# An antibody Fv against a TIGR02450 family Trp-rich protein

The starting design was an antibody Fv that sat against the N-terminal segment and nearby basic residues of its target, a TIGR02450 family Trp-rich protein from Gammaproteobacteria. All structures and binding effects described here were computed, not measured.

Target: MNRIHPKALYGSKWTKTHVEGKERHFMVIDVEFDENQKVTRCLIQAVINHRLFPIDWRELKNQENWIMGWK

Starting Fv: VH: QVQLVQSGAEVKKPGSSVKVSCKASGGVDEDDNYSWVRQAPGQGLEYLGWIDLYYGAPKYNEKFKGRVTITADKSTSTAYMELSSLRSEDTAVYYCARDDHGSDGSLNYYAYWGQGTMVTVSS VL: DVVMTQSPLSLPVTLGQPASISCRSSQSVEDDNGNNFFYWFQQRPGQSPRRLIYKVSERDSGVPDRFSGSGSGTDFTLKISRVEAEDVGVYYCMQTRHDPDTFGQGTKLEIK

The predicted pose of the binder on its target:
């Protein structure tokens, strides 16, 4: 699994293992928390075209789908 | 204040297994990682693997893959490390450690350490 | 695996004098954002390891300011400006940039 914590999400860089539409490299550009420090919103942006995707941040732990860093 | 309390010392015969527990208290964050490290007598520190309490899927040092099993119980805030097929070379103090990602989201790994669990493997 | 090489491995020091420990990694421990996944630990005799410094230079709570860390990429240094009796122990560097996490061999600090 990828070692990531919600407090380290903002600005983190990711590579999608199953590339679609040249969207290989991503960056987390927005993370929102509730009053209990739980993530309520995580936006990831494709570097190539700036498209934005809501994501469940825990999906980034799955190394079958995501590699940490731009590889 | 985070505290990590490990299970007590174990004396084992070669070929058996040992399971060490690490219970966290005092500001537990289920998304922090729990790492396992061992130290043979008079030797340095050796990383075994890590797990988080929520997802529960471990990562292992490849050197130990096949003999080490790391698990977690979210309901009790407890991580476990089991080492099988014990040999005399596995005699060591086994430590758990936890991250602290506080408010700054930093690279805050291995912030808290348990007291260690001595595992002695002898015939 | 990233090899972390400490120097010296044995460090006898006179009380009140400075001490310096070097750690070199076989690969850069810096990520694409310039963050260095580099740490220093102290293990006093008979105790668990304790983290002294994370992110190269960030002192943990309760760590005296006579301890300082510096470096980037592959070369890192822990300095103690004035060694005190309670500083006796083994010091380890460690990296988490590359799997698996790896520790240096340790540097045993002793009072002459």
């Amino acid at each position: 699994m990828n070692r990531i914590h919600p407090k380290a999400l903002y600005g983190s860089k990711w590579t999608k293992t199953h590339v679609e539409g040249k969207e290989r490299h991503f960056m987390v550009i927005d993370v929102e928390f509730d009053e209990n420090q739980k993530v309520t919103r995580c936006l990831i942006q494709a570097v190539i075209n700036h498209r934005l995707f809501p994501i469940d941040w825990r999906e980034l732990k799955n190394q079958e789908n995501w590699i940490m860093g731009w590889k | 204040q985070v505290q990590l309390v490990q299970s007590g010392a174990e004396v084992k015969k070669p070929g058996s297994s040992v399971k060490v527990s690490c219970k966290a208290s005092g500001g537990v964050d289920e998304d922090d990682n729990y790492s396992w490290v061992r130290q043979a007598p008079g030797q340095g520190l050796e990383y075994l693997g890590w797990i988080d309490l929520y997802y529960g899927a471990p990562k292992y040092n490849e050197k130990f893959k096949g003999r080490v099993t790391i698990t977690a119980d979210k309901s009790t805030s407890t991580a476990y490390m089991e080492l099988s097929s014990l040999r005399s070379e596995d005699t060591a103090v086994y430590y758990c450690a936890r991250d602290d990602h506080g408010s700054d989201g930093s690279l805050n790994y291995y912030a808290y350490w348990g007291q260690g669990t001595m595992v002695t493997v002898s015939s | 695996d990233v090899v972390m090489t400490q120097s010296p491995l044995s460090l006898p020091v006179t009380l009140g004098q400075p001490a310096s420990i070097s750690c070199r990694s076989s690969q850069s421990v810096e990520d694409d954002n310039g963050n260095n996944f580099f740490y220093w630990f102290q293990q006093r005799p008979g105790q668990s390891p304790r983290r002294l410094i994370y992110k190269v230079s960030e002192r943990d709570s309760g760590v005296p300011d006579r301890f300082s860390g510096s470096g980037s990429g592959t070369d890192f240094t822990l300095k103690i400006s004035r060694v005190e009796a309670e500083d006796v122990g083994v010091y380890y560097c460690m990296q988490t940039r590359h799997d698996p996490d790896t520790f240096g061999q340790g540097t045993k600090l002793e009072i002459k």

H: and L: mark the binder's heavy and light chains, and unprefixed residues belong to the target. Numbering is sequential along each chain and follows no antibody scheme.

CDR-H1 presented an acidic run: H:D29 and H:D32 hydrogen-bonded to H5, while H:E30 and H:D31 between them made salt bridges with K38, R58 and K61. CDR-H2 covered M1 through R3 and reached R58 and K61, and CDR-H3 rested on R3 and H5. From the light chain, L:N33 met G11 and K13, and L:D101 paired with R3.

## The rim of the site and CDR-H2

The first variant combined H:N33D, H:G105N and L:N33D. H:N33 had leaned on R3, H:G105 had grazed K7 and A8, and L:N33 had hydrogen-bonded to K13 and the G11 backbone. The result was a predicted loss against the starting design, with no reliable pose to inspect. Aspartate lacks asparagine's side-chain hydrogen-bond donor, which may have mattered at G11.

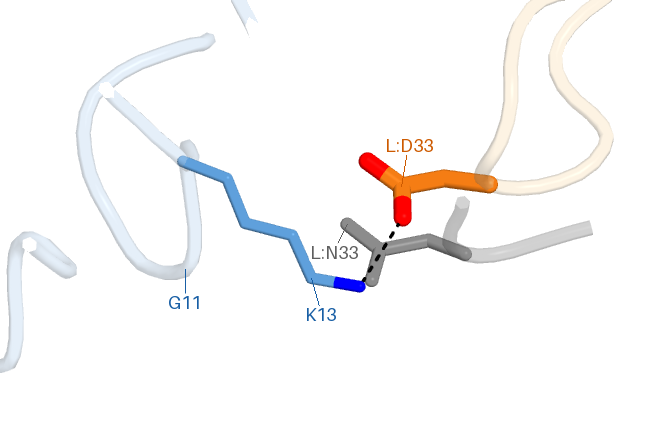
L:N33D beside G11 and K13, with the old side chain gray, the new one orange and target residues blue. These views use one predicted model apiece and draw its polar contacts as dashes; the discussion ignores those that don't recur across predictions.

Next came H:Y54W, H:G105I and L:R97Y. H:Y54 had lain against R58, H:G105 beside K7 and A8, and L:R97 near the similarly charged K71. This also gave a predicted loss and an uncertain placement. Any relief of charge repulsion may have been outweighed by the added heavy-chain bulk.

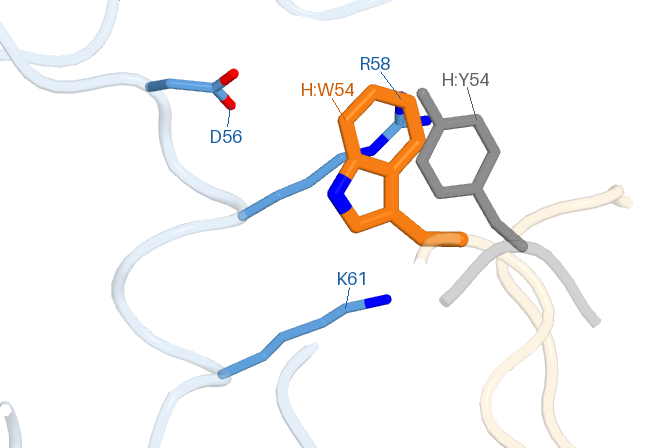
H:Y54W with target residues D56, R58 and K61.

H:D29Q, H:D52N and L:D32E altered, respectively, a hydrogen-bond partner of H5, a salt-bridge partner of K61 and a residue skimming K13 and W70. Predicted binding fell, and the new contacts could not be assigned. Removing two negative charges opposite a basic surface was a plausible cause.

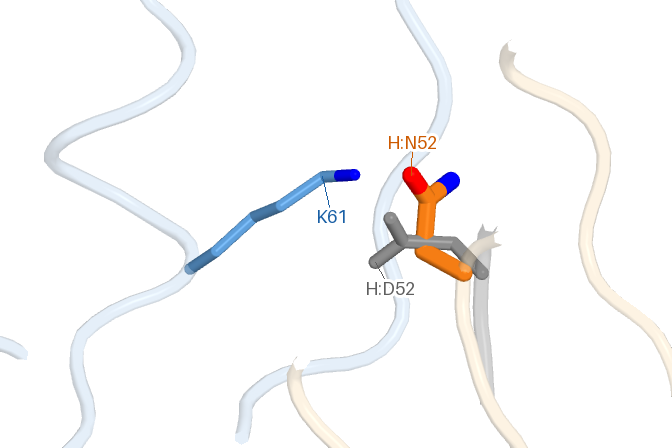
H:D52N near K61, with the variant overlaid on the earlier design's pose.

Another variant introduced aromatics through H:D31Y, L:D32W and L:N33W. H:D31 had bridged R58 and K61 while touching P6 and W57, and both light-chain residues had sat by K13. A predicted loss followed, without a dependable binding mode. Large rings probably substituted poorly for the small polar groups and their salt bridges or hydrogen bonds.

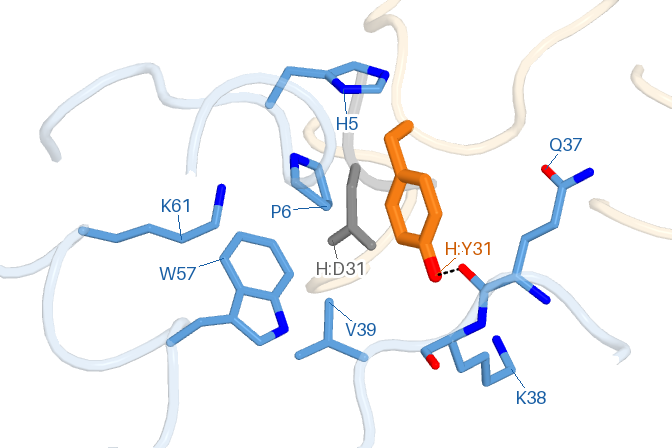
H:D31Y among H5, P6, Q37, K38, V39, W57 and K61.

H:Y55F, tested alone, removed only the hydroxyl from a ring resting on M1 and K61. It registered as a predicted loss. The pose was too uncertain to explain why, though a hydroxyl could suit the polar surroundings of a lysine.

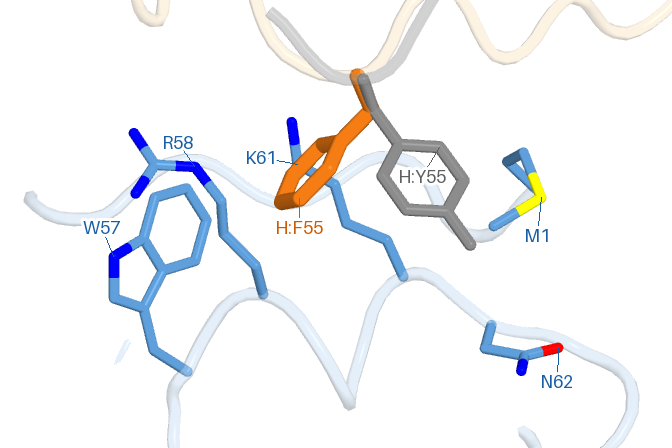
H:Y55F overlaid on the earlier pose, near M1, R58 and K61.

H:N33G, H:A57G and L:R97A trimmed side chains that had faced R3, M1 and K71, respectively. The outcome was a predicted loss with no settled pose. The glycines may have given up packing and loosened their loops, masking any benefit from removing the arginine.

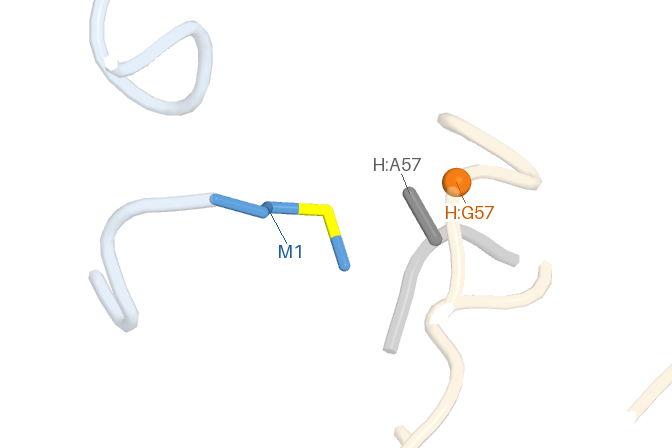
H:A57G next to M1.

H:D52W, H:A57M and H:G105Q enlarged residues that had paired with K61, touched M1 and brushed K7 and A8. This variant showed a predicted loss too, so the starting design remained the current lead. Its geometry was unreliable, but crowding near M1 and the missing acid at K61 were reasonable suspects.

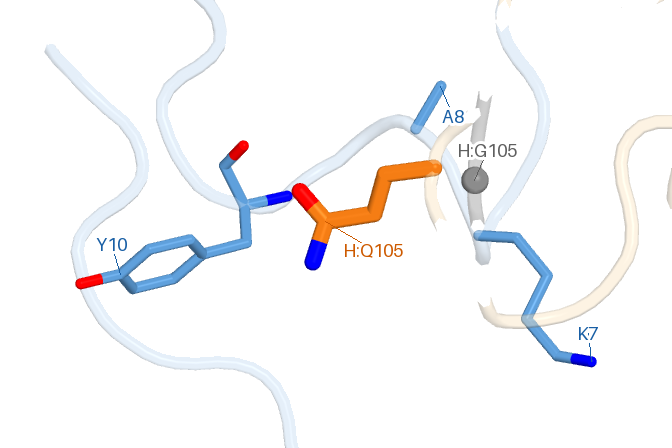
H:G105Q near K7, A8 and Y10, superimposed on the earlier pose.

## CDR-H3 along H5 to A8 and beside Q37

H:H101M, H:S106P and H:N108D all fell within CDR-H3. H:H101 had rested on H5, whereas the other two positions had no consistent target contact. Together they produced a large predicted gain, and this variant became the current lead.

H:M101 now covered both H5 and P6, H:P106 lay against K7 and A8, and H:D108 only brushed H5. Elsewhere, H:S103 and the H:D100 backbone gained hydrogen bonds to H5, and H:D31 added a salt bridge with K38. Flexible methionine may have followed the surface better while proline steadied the loop, although no mutation was tested separately.

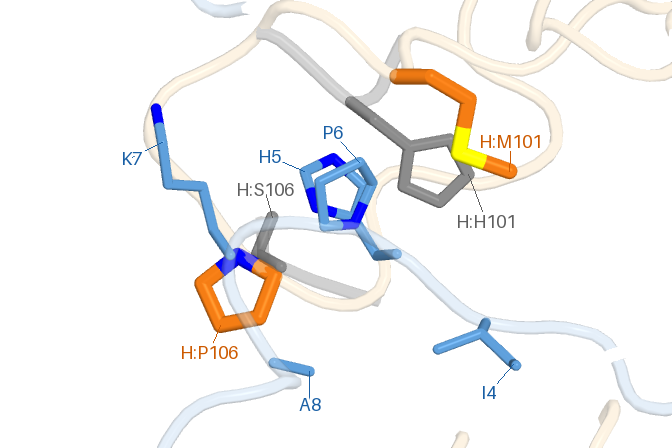
H:H101M and H:S106P along I4 to A8, with the old binder overlaid on the new pose.

On that background, H:G102L added a side chain where glycine had only just reached Q37. It brought a predicted gain and was carried forward. The leucine packed against Q37, and H:E30 recovered a salt bridge with K38. Since this mutation stood alone, the gain belonged to it, probably because it filled space beside the glutamine's methylene groups.

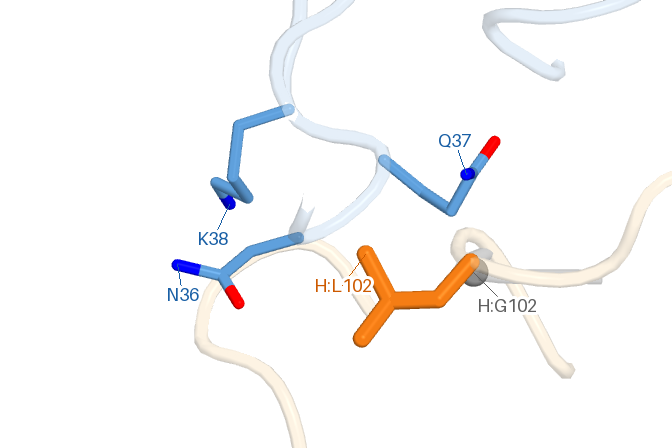
H:G102L beside N36, Q37 and K38.

## The basic patch and the surroundings of R3

H:D52E, H:Y54R and H:Y110I were then tried together. In the current lead, H:D52 touched M1 and bridged to K61, H:Y54 lay on R58, and H:Y110 skimmed R3. The predicted loss was large, and no trustworthy pose emerged. An arginine facing R58 could have been repelled, and the longer glutamate may have fitted K61 poorly.

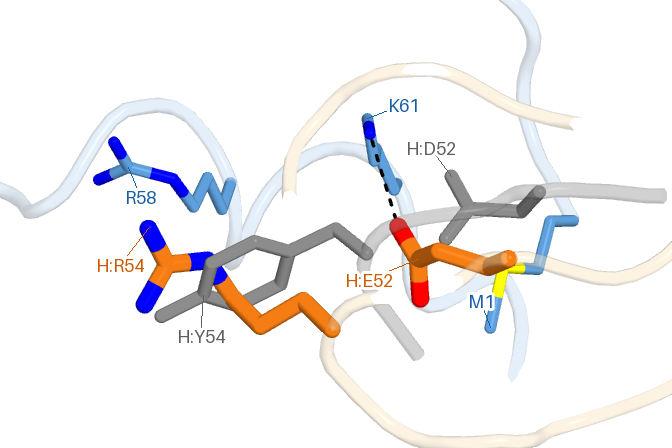
H:D52E and H:Y54R with M1, R58 and K61.

The next set was H:D31Y, H:D104Y and L:T96E. H:D31 had paired with K38, R58 and K61, H:D104 had paired with K7, and L:T96 had made a glancing contact with R3. Predicted binding dropped sharply. The placement was unclear, but losing two salt-bridging acids offered a likely explanation, consistent with the earlier variant containing H:D31Y.

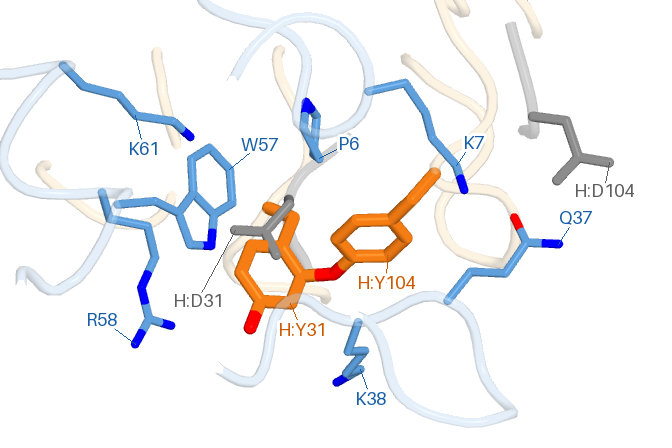
H:D31Y and H:D104Y with target residues including K7, K38, R58 and K61.

H:D29L, H:D108S and H:Y109K replaced an acid now paired with K38, an acid grazing H5, and a tyrosine that lay across R3 and H5 and hydrogen-bonded to the H5 backbone. A large predicted loss resulted, leaving the contacts unresolved. The variant probably suffered from surrendering a salt bridge and trading a ring for positive charge beside R3.

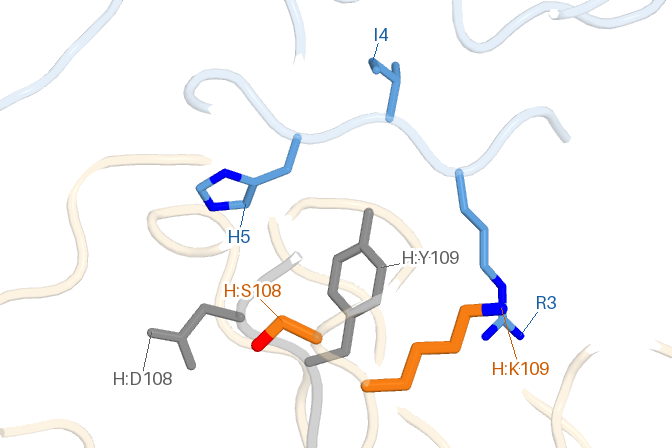
H:Y109K and H:D108S near R3, I4 and H5.

H:Y54K, H:D104Q and H:Y109D changed the ring on R58, the acid at K7 and the ring over R3 and H5. Here too the predicted loss was large and the pose uncertain. Neither charge tried at H:Y109 had helped in combination, suggesting that ring packing mattered, though the accompanying mutations could also explain both results.

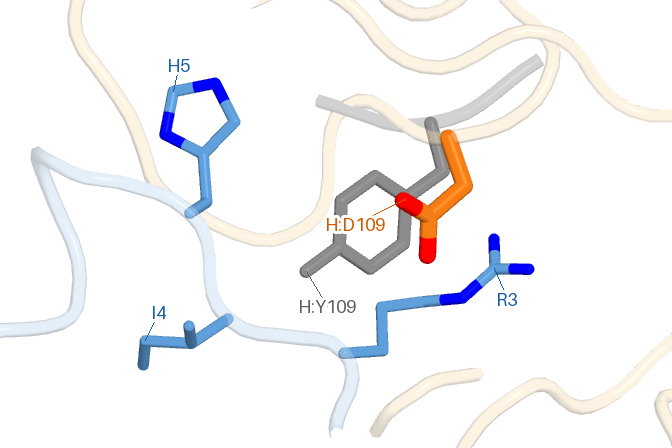
H:Y109D with R3, I4 and H5.

H:N33D then returned on its own, at a position that now only lightly touched R3. It caused a large predicted loss. The aspartate made no persistent target contact, and so small a contact change did not explain the size of the effect. Another charge directly after the acidic run in CDR-H1 may have disturbed the loop.

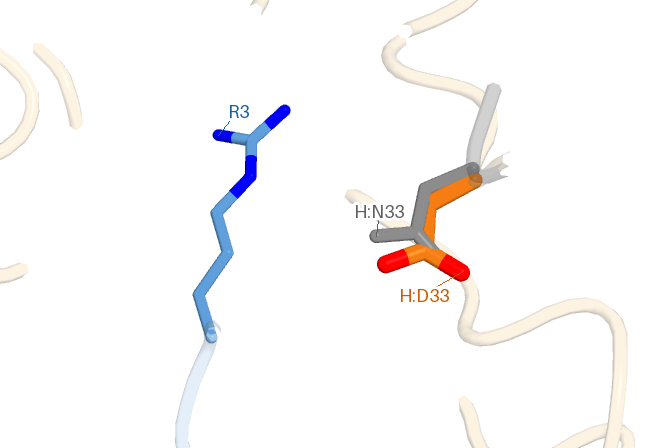
H:N33D next to R3.

## CDR-L1 and the rings over the target's N-terminus

H:Y109F was combined with L:F37R and L:D99E. The tyrosine had covered R3 and H5 and bonded to the H5 backbone, while neither light-chain residue had a stable target contact. This yielded a predicted gain, and all three mutations entered the current lead.

H:F109 lacked that hydrogen bond but packed across R3, I4 and H5. L:R37 hydrogen-bonded to the R3 backbone, and L:E99 still made no lasting contact. L:D32 also gained packing with M68 and G69 and a salt bridge with K71. Keeping the ring while engaging more of the light chain was the likely advantage, though the individual contributions stayed unknown.

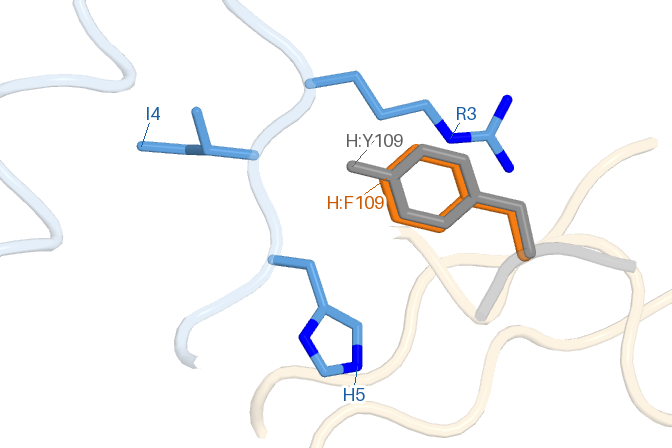
H:Y109F against R3, I4 and H5.

H:Y55F, H:L102I and H:L107V were all conservative substitutions. H:Y55 had covered M1, R58 and K61, H:L102 had pressed on Q37, and H:L107 had brushed H5 and A8. The variant took a large predicted loss.

H:F55 kept the same partners and H:V107 packed against H5 and K7, but H:I102 only grazed N36 and Q37. The salt bridges from H:E30 to K38 and H:D99 to R3 disappeared, as did H:W50 packing on M1. Two beta-branched residues may have reshaped CDR-H3, adding to the cost seen for H:Y55F alone.

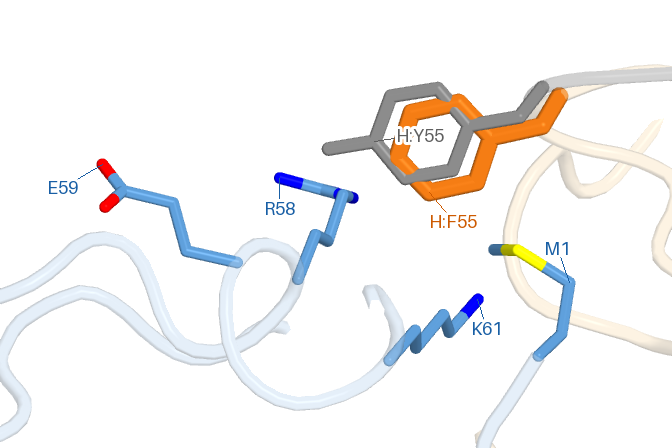
H:Y55F with M1, R58, E59 and K61.

H:Y55F was also paired with H:S103H and H:Y110N. H:Y55 had the same three partners, H:S103 had hydrogen-bonded to H5 and through its backbone to K7, and H:Y110 had skimmed R3. The prediction was a large loss, leaving the current lead in place.

H:F55 again kept its packing and H:N110 gained a hydrogen bond to R3, but H:H103 held no regular contact and L:D32 came off M68. Histidine was probably too large for the serine's role, and the missing H:Y55 hydroxyl may have contributed.

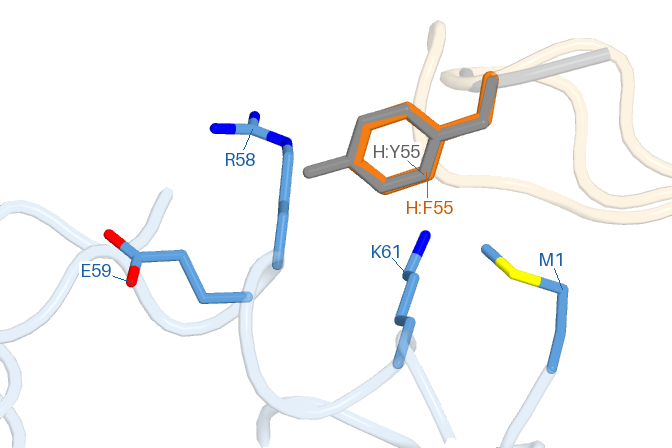
H:Y55F in this variant, beside M1, R58, E59 and K61.

## What the target wants from a binder

The best design overall carried H:H101M, H:G102L, H:S106P, H:N108D, H:Y109F, L:F37R and L:D99E. It showed a large predicted gain over the start and a confidently modelled interface.

Final Fv: VH: QVQLVQSGAEVKKPGSSVKVSCKASGGVDEDDNYSWVRQAPGQGLEYLGWIDLYYGAPKYNEKFKGRVTITADKSTSTAYMELSSLRSEDTAVYYCARDDMLSDGPLDFYAYWGQGTMVTVSS VL: DVVMTQSPLSLPVTLGQPASISCRSSQSVEDDNGNNRFYWFQQRPGQSPRRLIYKVSERDSGVPDRFSGSGSGTDFTLKISRVEAEDVGVYYCMQTRHEPDTFGQGTKLEIK

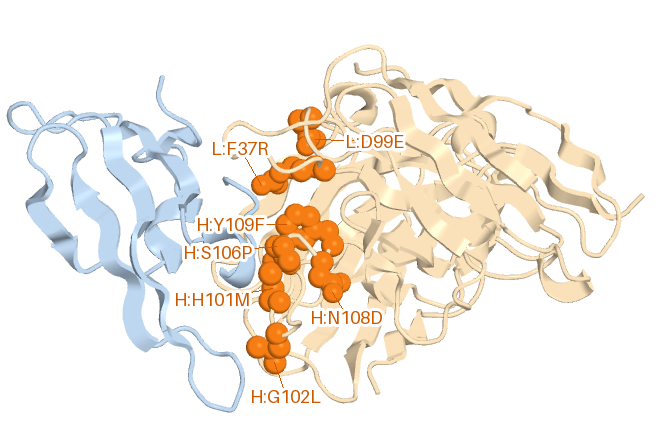
The whole final complex, with the target pale blue, the binder pale orange and side chains differing from the start as orange spheres.

The predictions favored acids facing the target's basic residues: H:D29, H:E30, H:D31 and H:D52 across K38, R58 and K61, H:D104 at K7, H:D99 and L:D101 at R3, and L:D32 at K71. They favored rings at H:W50, H:Y54, H:Y55 and H:F109, with the hydroxyl retained on H:Y55. In CDR-H3, the preferred arrangement put nonpolar H:M101 and H:P106 along H5 to A8, H:L102 on Q37 and a small hydrogen-bonding H:S103 at H5.

Variants that removed salt-bridging acids, swapped contacting rings for charged residues or added bulk around CDR-H2 were disfavored, although that evidence came from combined mutations. Charge alone was an incomplete guide: H:N33D near R3 gave a large predicted loss, whereas L:R37 reached the R3 backbone in the best design. The predictions favored charged side chains with a specific partner within reach, alongside close nonpolar packing on the target's N-terminal segment.